The target is a DUF2783 domain-containing protein from Hyphomicrobiales.

Target sequence (residues written without a prefix): MQTTIRNPVSPDQLTLLQQVFDETCAQHQIDKASPDGEALAIILVHSLQKGLGDREKLEALAQILAENR

Starting antibody Fv (heavy chain H: and light chain L:, each numbered sequentially): VH: EVQLVQSGAEVKKPGESLKISCKGSGYSSNRLWIGWVRQMPGKGLEWMGIINLIVDFTRYSPSFQGQVTISADKSITTAYLQWSSLKASDTAMYYCARIRRGGLTTKPDLWGQGTLVTVSS VL: DIVMTQTPLSSPVTLGQPASISCRSSQSLLHSDGKNYLSWLQQRPGQPPRLLIYEASNRFSGVPDRFSGSGAGTDFTLKISRVEAEDVGVYYCMQGYSAPPTFGGGTKVEIK

Computed backbone of the complex, before any changes:
């Protein structure tokens, strides 16, 4: 079941998410338009909406996801 | 060797609950995605849904949304498939599969042995 | 959902002869990264499925080279160059282009 209920994401959080996504894709040579890029973006958004808004934690999660894609 | 080991066969009555499992073993794996597949007797394969074990993110196929619950325990690399009230039409073989390359299911490269669920009066 | 249509439904084949299985998708499986997200699976009698081909034409590890995949967009083919007894089973195509993944209806390969 895909939930449609989620917490609002602030402009600062969106900026952070974009930076982490871009940096991770560049570091791991992930094409943002590929299925791997799409999956990374979806999970980072999901994690941010669940309250994982700390840069260090988002970066660590993104690295784990990219390394195990 | 890397394996997905599923829980054993089940014989149940309509209305009973059931939770079956799919455990990864033999690999210090960060394999993140597990999918569940149904095969009704004499029929083809149907994806039920997928789960990411790190973030407990699930996505169901539309015909299974609201019909089953997919969950995980990442500490033991285990995914679960659960019914709150079984129906006779739930009689089938259920497989789990590891999916490489993120949340898009392009490469189901490892399969569990299957769990036969029989639901009858 | 992307509909996957397989033909034939059954393919009886003489040992040592080729087999060809067709799969057609209701929309293109060519992703913007240039890859076609189409897999082929084999299910031998009484066994779980196993991966044969991914990304339309890439043979998975341990799969004999008599299996080959081809095609792009909406039309894909699995070929077995010389059918052996161990190749008996049901073959499924599967799209991994968009969630949820979907399977074709299957093609039964059997020895006549």
């Amino acid at each position: 079941m895909q939930t449609t209920i989620r917490n609002p994401v602030s402009p600062d959080q969106l900026t952070l998410l974009q930076q982490v996504f871009d940096e991770t894709c560049a570091q791991h040579q992930i094409d943002k338009a590929s299925p791997d890029g799409e999956a990374l973006a979806i999970i980072l958004v999901h994690s941010l909406q669940k309250g994982l808004g700390d840069r260090e934690k988002l970066e660590a999660l993104a690295q784990i996801l990219a390394e195990n894609r | 060797e890397v394996q997905l080991v599923q829980s054993g066969a089940e014989v149940k009555k309509p209305g009973e609950s059931l939770k079956i499992s799919c455990k990864g073993s033999g690999y210090s794996s960060n394999r993140l995605w597990i999918g569940w597949v149904r095969q009704m007797p004499g029929k083809g394969l149907e994806w039920m849904g997928i789960i990411n074990l790190i973030v407990d993110f699930t996505r169901y196929s539309p015909s299974f949304q609201g019909q089953v619950t997919i969950s995980a325990d990442k500490s033991i690399t285990t995914a679960y498939l659960q019914w709150s009230s079984l129906k006779a039409s739930d009689t089938a073989m259920y497989y789990c599969a590891r999916i490489r390359r993120g949340g898009l299911t392009t490469k189901p490269d490892l399969w569990g042995q299957g769990t036969l669920v029989t639901v009858s009066s | 959902d992307i509909v996957m249509t397989q033909t034939p439904l059954s393919s009886p084949v003489t040992l040592g002869q080729p087999a060809s299985i067709s799969c057609r998708s209701s929309q293109s499986l060519l992703h913007s990264d240039g890859k076609n997200y189409l897999s082929w699976l084999q299910q031998r009698p009484g066994q779980p499925p196993r991966l044969l081909i991914y990304e339309a034409s890439n043979r998975f590890s341990g799969v004999p080279d008599r299996f080959s995949g081809s095609g792009a967009g909406t039309d894909f083919t699995l070929k077995i160059s010389r059918v052996e007894a161990e190749d008996v089973g049901v073959y499924y195509c599967m799209q991994g282009y968009s969630a949820p993944p979907t399977f074709g209806g299957g093609t039964k390969v059997e020895i006549k």

All structures and outcomes below are predictions from a model, and none has been checked by experiment.

## Mutant 1

What do H:N52D and H:G103H do to the starting design?

Result: The pair is predicted to be harmful. Neither design can be placed reliably on the target, so contacts cannot explain the difference. The starting design remains the best so far.

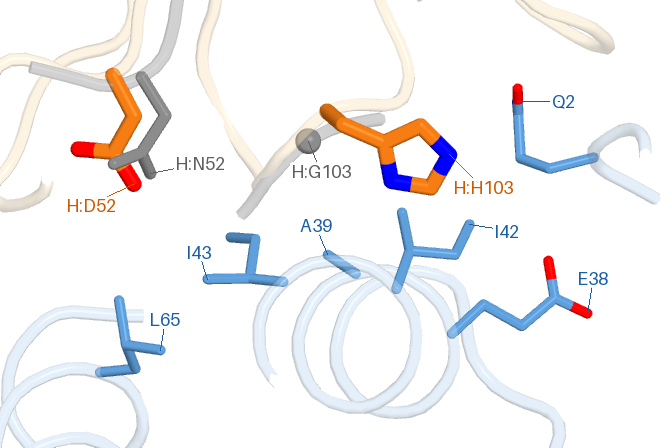
H:G103H and H:N52D, with old side chains in gray, new ones in orange, and target residues including E38, A39, I42, I43 and L65 in blue. In every panel, a dashed line is a polar contact in that particular model; the text goes by what most predictions agree on, which may be fewer bonds.

## Mutant 2

How does the starting design respond to H:I54L with L:H31R?

Result: Predicted affinity increases, and a well-defined binding position emerges. H:L54 rests against the hydrophobic target residues L61, I64 and L65. L:R31 forms a salt bridge with E38, hydrogen-bonds to the A33 backbone and lies along S34 and P35. Both side chains suit their surroundings, so either could be responsible. This becomes the best design so far.

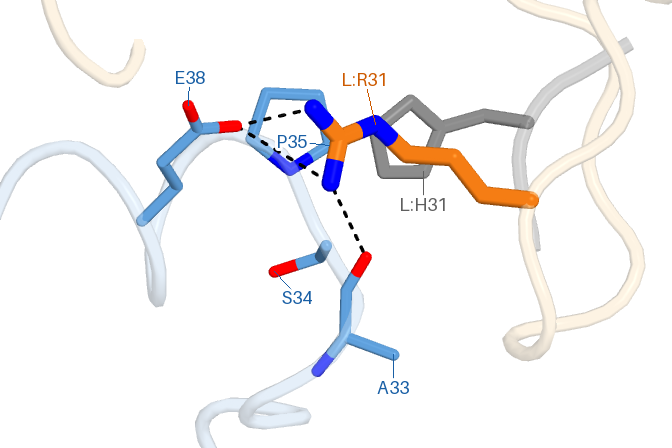
L:H31R beside target residues A33, S34, P35 and E38.

## Mutant 3

Does the best design so far gain or lose from H:N30S and L:R31N?

Result: These mutations are predicted to diminish binding, and the antibody's placement becomes uncertain. H:N30 had touched N68, while L:R31 had bonded to A33 and E38. A short, neutral asparagine cannot replace that salt bridge, which may be part of the cost.

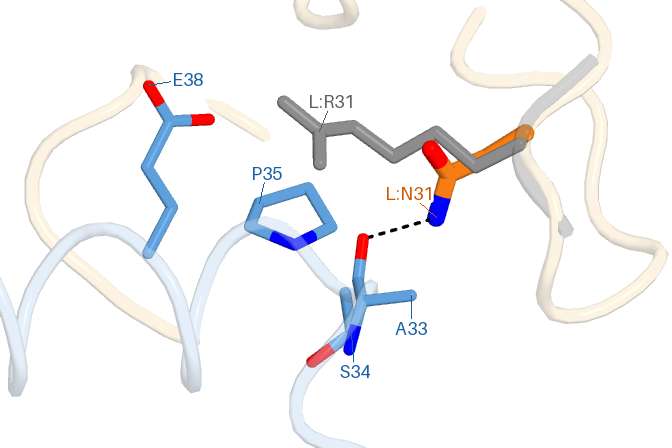
L:R31N with target residues A33, S34, P35 and E38.

## Mutant 4

What happens when H:R31N is combined with H:N52Y?

Result: The combination is predicted to be helpful. H:R31 had no lasting partner, whereas H:N31 sits against I64 and N68 and hydrogen-bonds with both. H:N52 only grazed I43 and L65, but the larger tyrosine settles onto them, plausibly covering more hydrophobic surface. Nearby, the H:V55 backbone gains a hydrogen bond to H46, and H:L54 leaves L61. Both mutations are carried forward.

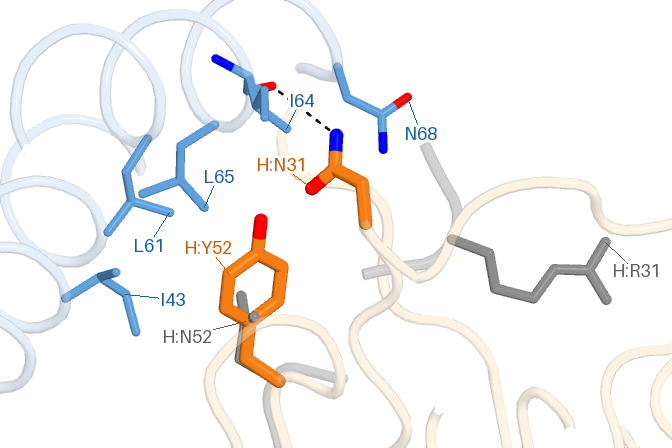
H:N52Y and H:R31N among target residues I43, L61, I64, L65 and N68.

## Mutant 5

What is the effect of H:N31I, H:L53P and H:T106G together?

Result: They are predicted to boost binding greatly. H:I31 gives up the asparagine's hydrogen bonds but stays against I64 and N68, offering I64 a nonpolar partner. Positions H:53 and H:106 have no stable contact with the target before or after. Proline and glycine may instead alter loop shape, which could explain why H:L104 now meets I42. No single mutation can be credited, and all three join the best design so far.

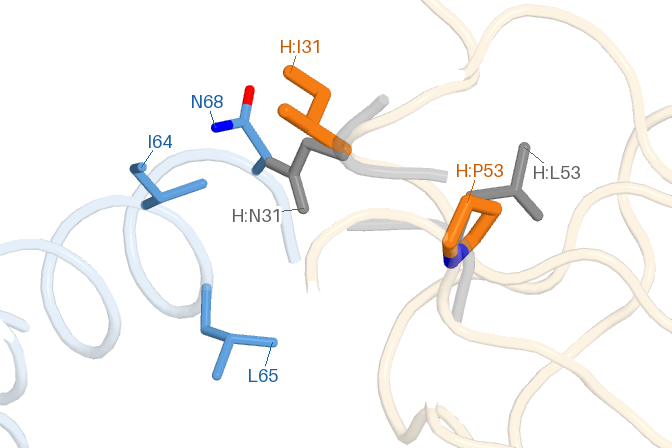
H:N31I and H:L53P with target residues I64, L65 and N68.

## Mutant 6

How does the design fare with H:V55T, H:F57L and L:R31K?

Result: Predicted affinity decreases sharply. H:V55 touched I43, H46 and L61; the more polar threonine keeps only L61, and its backbone hydrogen bond moves from H46 to K50. H:L57 retains the phenylalanine's partners, I42, I43 and H46. L:K31 preserves the E38 salt bridge but loses the bond to A33. Similar size or charge is apparently not enough for at least one of these positions.

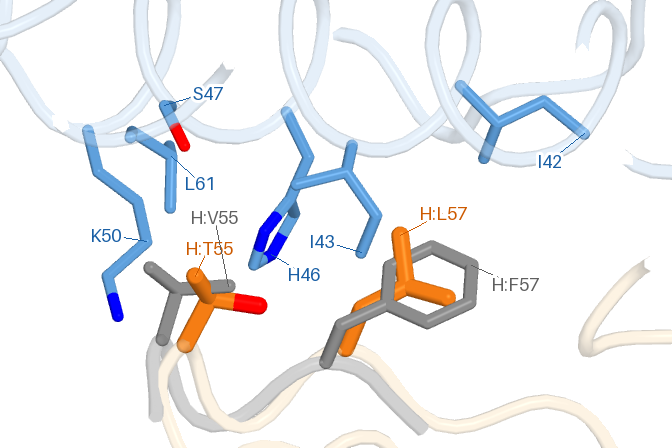
H:V55T and H:F57L with target residues I42, I43, H46, S47, K50 and L61.

## Mutant 7

What follows from pairing H:W33F with L:D33Y?

Result: This mutant is predicted to be harmful. H:F33 keeps I43 and adds L65. L:Y33 removes a negative charge near the target's D31, but trades D31 and S34 for Q29 and I30. The antibody shifts, gaining a salt bridge from H:R59 to E38 while separating H:Y52 from L65 and H:L54 from I64, and breaking the H:V55 bond to H46. The losses seem to outweigh the gains.

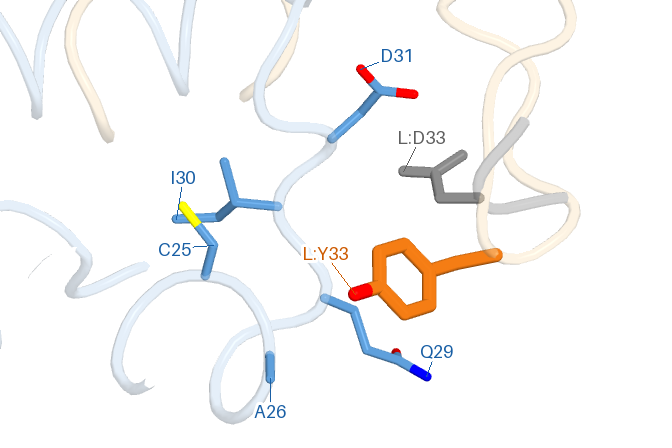
L:D33Y near target residues Q29, I30 and D31, with the old binder laid onto the new pose.

## Mutant 8

And if H:W33F is paired with H:Y27D?

Result: Binding is predicted to diminish greatly. H:F33 again touches I43 and L65, and H:V55 loses I43. Neither residue at H:27 engages the target steadily, so the contacts hardly explain so large a drop. Either original aromatic residue might help support the antibody's own loops.

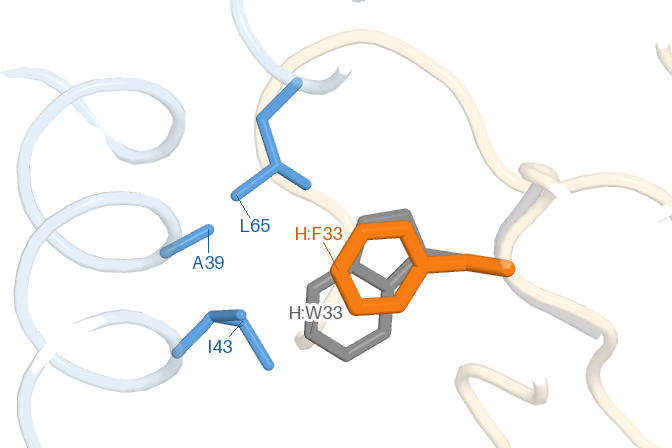
H:W33F with target residues A39, I43 and L65.

## Mutant 9

What do the light-chain mutations L:R31G and L:D33N do?

Result: Predicted affinity decreases. Glycine gives up the arginine's hold on A33, P35 and E38. L:N33 stays beside the target's D31 without the charge repulsion but loses S34, and H:R101 no longer rests against R69. Any benefit from neutralizing the aspartate is probably smaller than the cost of removing the arginine.

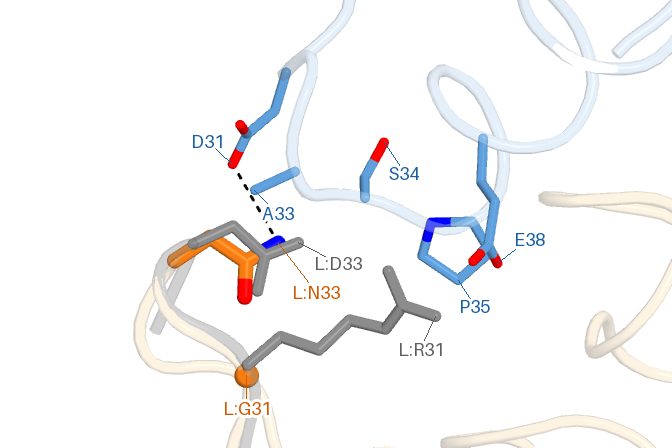
L:D33N and L:R31G with target residues D31, A33, S34, P35 and E38.

## Mutant 10

How do H:R101Q, H:G102F and H:G103N, all in CDR-H3, affect the design?

Result: They are predicted to be very harmful, leaving no dependable binding position. Previously, H:R101 formed a salt bridge with D36, the H:G102 backbone hydrogen-bonded to the same aspartate, and H:G103 brushed A39. Glutamine removes the positive charge, and replacing both glycines may crowd or stiffen the loop.

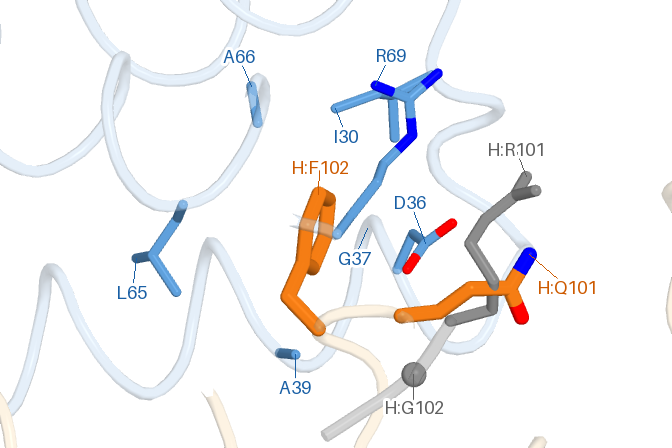
H:G102F and H:R101Q near target residues D36, A39, L65 and R69, with the mutant laid onto the earlier design's pose.

## Mutant 11

What comes of placing aromatic rings with H:V55H and L:R31Y?

Result: There is a large decrease in predicted affinity. H:H55 keeps L61 but exchanges I43 and H46 for S47 and a backbone bond to K50. L:Y31 lies along A33, S34 and P35, but loses the bond to A33 and offers E38 a hydrogen bond in place of a salt bridge. H:L104 also loses I42. Poorer hydrophobic fit and lost charge pairing may both contribute.

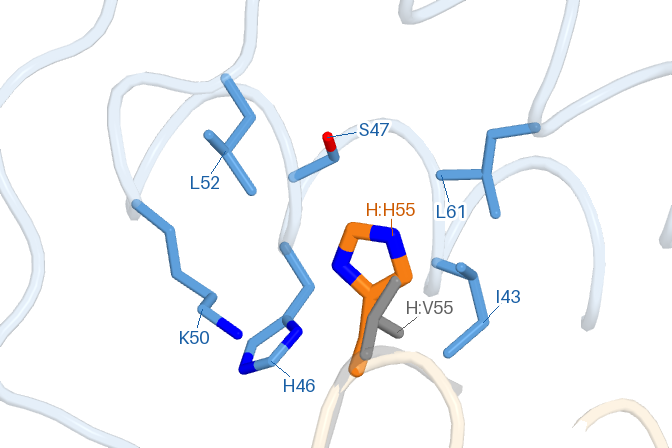
H:V55H with target residues including I43, H46, S47, K50 and L61.

## Mutant 12

Which way do H:Y52N and H:D56P move the prediction?

Result: The pair is predicted to diminish binding. Where tyrosine covered I43 and L65, H:N52 only skims L65. The H:P56 backbone gains a hydrogen bond to H46, but H:V55 loses its own, along with its I43 contact, and H:L104 leaves I42. Thinner coverage of the hydrophobic patch is a likely cause.

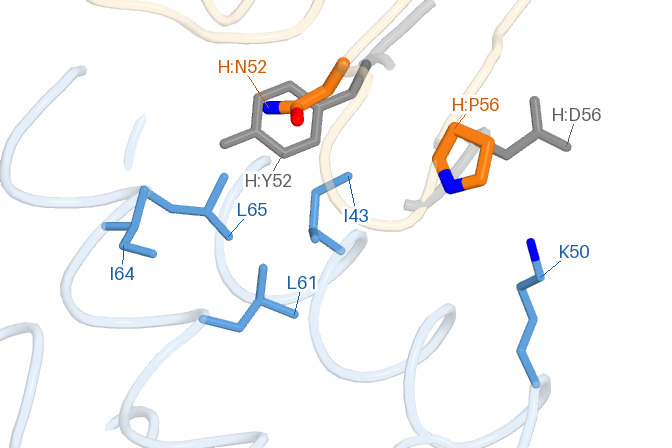
H:Y52N and H:D56P with target residues I43, K50, L61, I64 and L65.

## Mutant 13

What if H:I31K and H:F57Q are introduced?

Result: Predicted affinity decreases steeply. H:K31 still touches I64 and N68, but brings a charge beside the nonpolar I64. H:Q57 keeps I43 and H46 and adds a hydrogen bond to the latter, yet loses I42. H:R101 also moves away from R69. The drop suggests that at least one of the mutated positions needs a hydrophobic side chain.

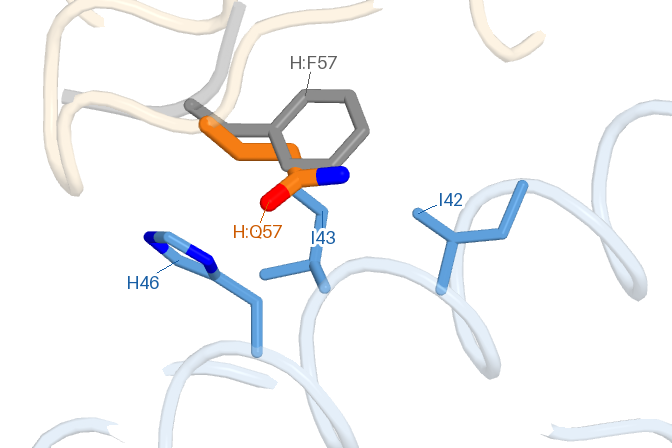
H:F57Q beside target residues I42, I43 and H46.

## Mutant 14

How does the combination of H:Y52N, H:F57Y and L:R31H perform?

Result: It is predicted to be strongly harmful. H:N52 scarcely reaches I43 and L65, and L:H31 keeps the bond to A33 without the E38 salt bridge. H:Y57 has the same partners as phenylalanine, making the other two mutations likelier causes. Elsewhere, H:N30 gains N68 and H:L32 gains L65, while H:L104 loses I42 and H:R101 loses R69.

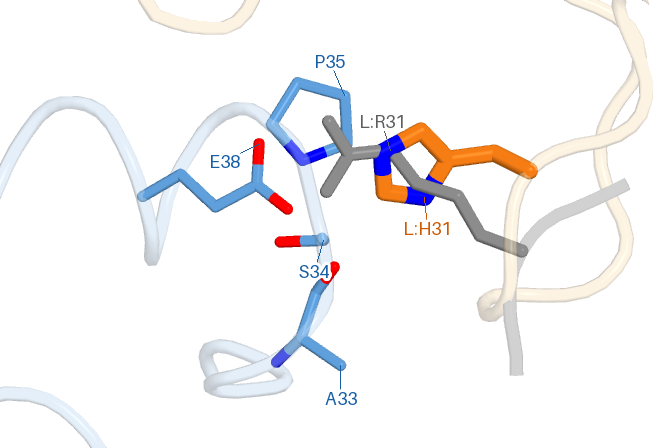
L:R31H with target residues A33, S34, P35 and E38.

## Mutant 15

What is the outcome of H:V55L with L:D33Y?

Result: These mutations are predicted to diminish binding substantially. H:L55 touches I43 and K50 but loses H46 and L61, suggesting that leucine fits the valine's niche poorly. As in mutant 7, L:Y33 meets Q29 and I30, the antibody shifts, and H:L54 loses I64. The shared tyrosine may drive that movement, although it is not tested alone.

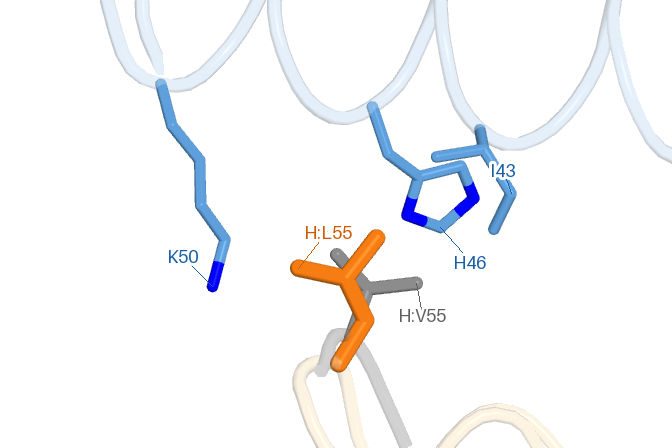
H:V55L near target residues I43, H46 and K50, with the old binder laid onto the new pose.

## Mutant 16

What do H:Y52N, H:G102I and L:A99R do together?

Result: Predicted affinity decreases greatly. H:I102 keeps the backbone bond to D36 and adds packing against D36, A39, L40, L65 and R69. H:D56 gains a salt bridge with K50, and L:R99 lightly brushes E38 and I42. However, H:N52 gives up most of the tyrosine's contact with I43 and L65, and H:L104 loses I42. The contacts do not fully explain the size of the drop; losing a flexible glycine may also strain the loop.

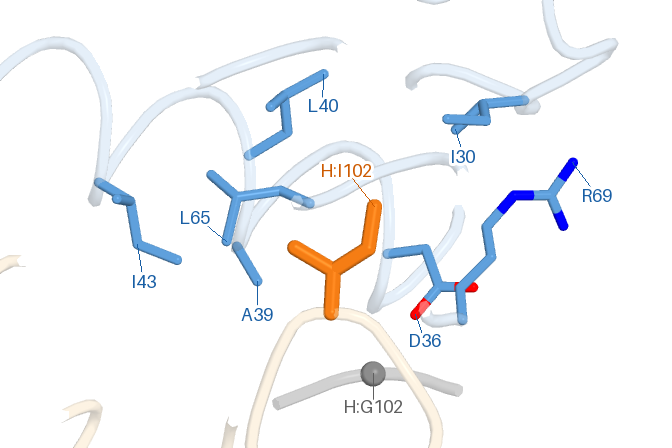
H:G102I near target residues D36, A39, L40, L65 and R69, with the old binder laid onto the new pose.

## Mutant 17

How does the design respond to H:Y27L, H:L32H and H:D56H?

Result: The set is predicted to be harmless, with binding about unchanged. Before and after, H:27 has no stable target partner, H:32 only grazes N68, and H:56 only grazes H46 and K50, which may explain the tolerance. A new hydrogen bond from H:R100 to the N68 backbone brings no clear benefit, and the mutations are not kept.

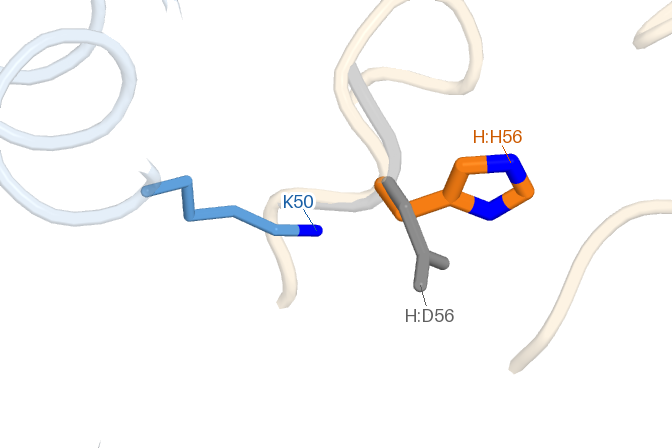
H:D56H beside target residue K50.

## What the target wants from a binder

The best design overall is mutant 5, which differs from the start by H:R31I, H:N52Y, H:L53P, H:I54L, H:T106G and L:H31R and is predicted to bind far better.

Final sequence: VH: EVQLVQSGAEVKKPGESLKISCKGSGYSSNILWIGWVRQMPGKGLEWMGIIYPLVDFTRYSPSFQGQVTISADKSITTAYLQWSSLKASDTAMYYCARIRRGGLTGKPDLWGQGTLVTVSS VL: DIVMTQTPLSSPVTLGQPASISCRSSQSLLRSDGKNYLSWLQQRPGQPPRLLIYEASNRFSGVPDRFSGSGAGTDFTLKISRVEAEDVGVYYCMQGYSAPPTFGGGTKVEIK

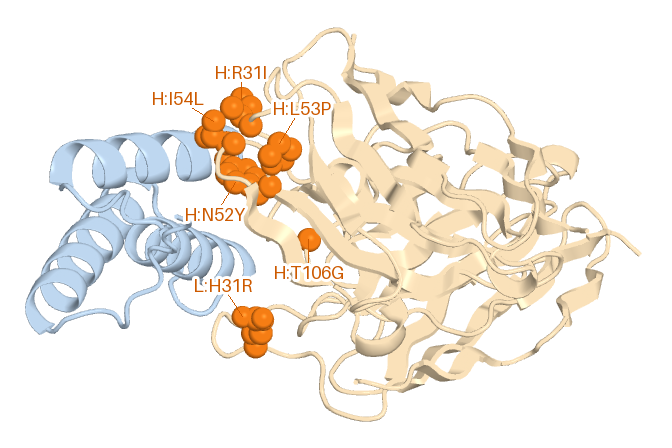
The whole final complex, with the target in pale blue, the binder in pale orange and side chains that differ from the start as orange spheres.

The predictions favor hydrophobic coverage of the target's helices. Aromatic H:W33, H:Y52 and H:F57 gather around I43, with the tyrosine extending to L65 and the phenylalanine to I42 and H46. Aliphatic H:I31 and H:L54 cover I64, H:L104 meets I42, and compact H:V55 fits among I43, H46 and L61. Proline at H:53 and glycine at H:106 may help indirectly.

Beside this patch, the predictions favor arginines facing the target's acids: L:R31 for E38 and the A33 backbone, and H:R101 for D36, supported by the backbone of H:G102.

They disfavor mutants that shrink H:W33 or H:Y52, enlarge H:V55, put polar residues at H:31, H:55 or H:57, replace either arginine, or add bulk at H:102 or L:33. Because mutations always come in groups, each single-position preference is an inference. Overall, extra contacts do not raise predicted affinity when they come at the expense of the central hydrophobic fit.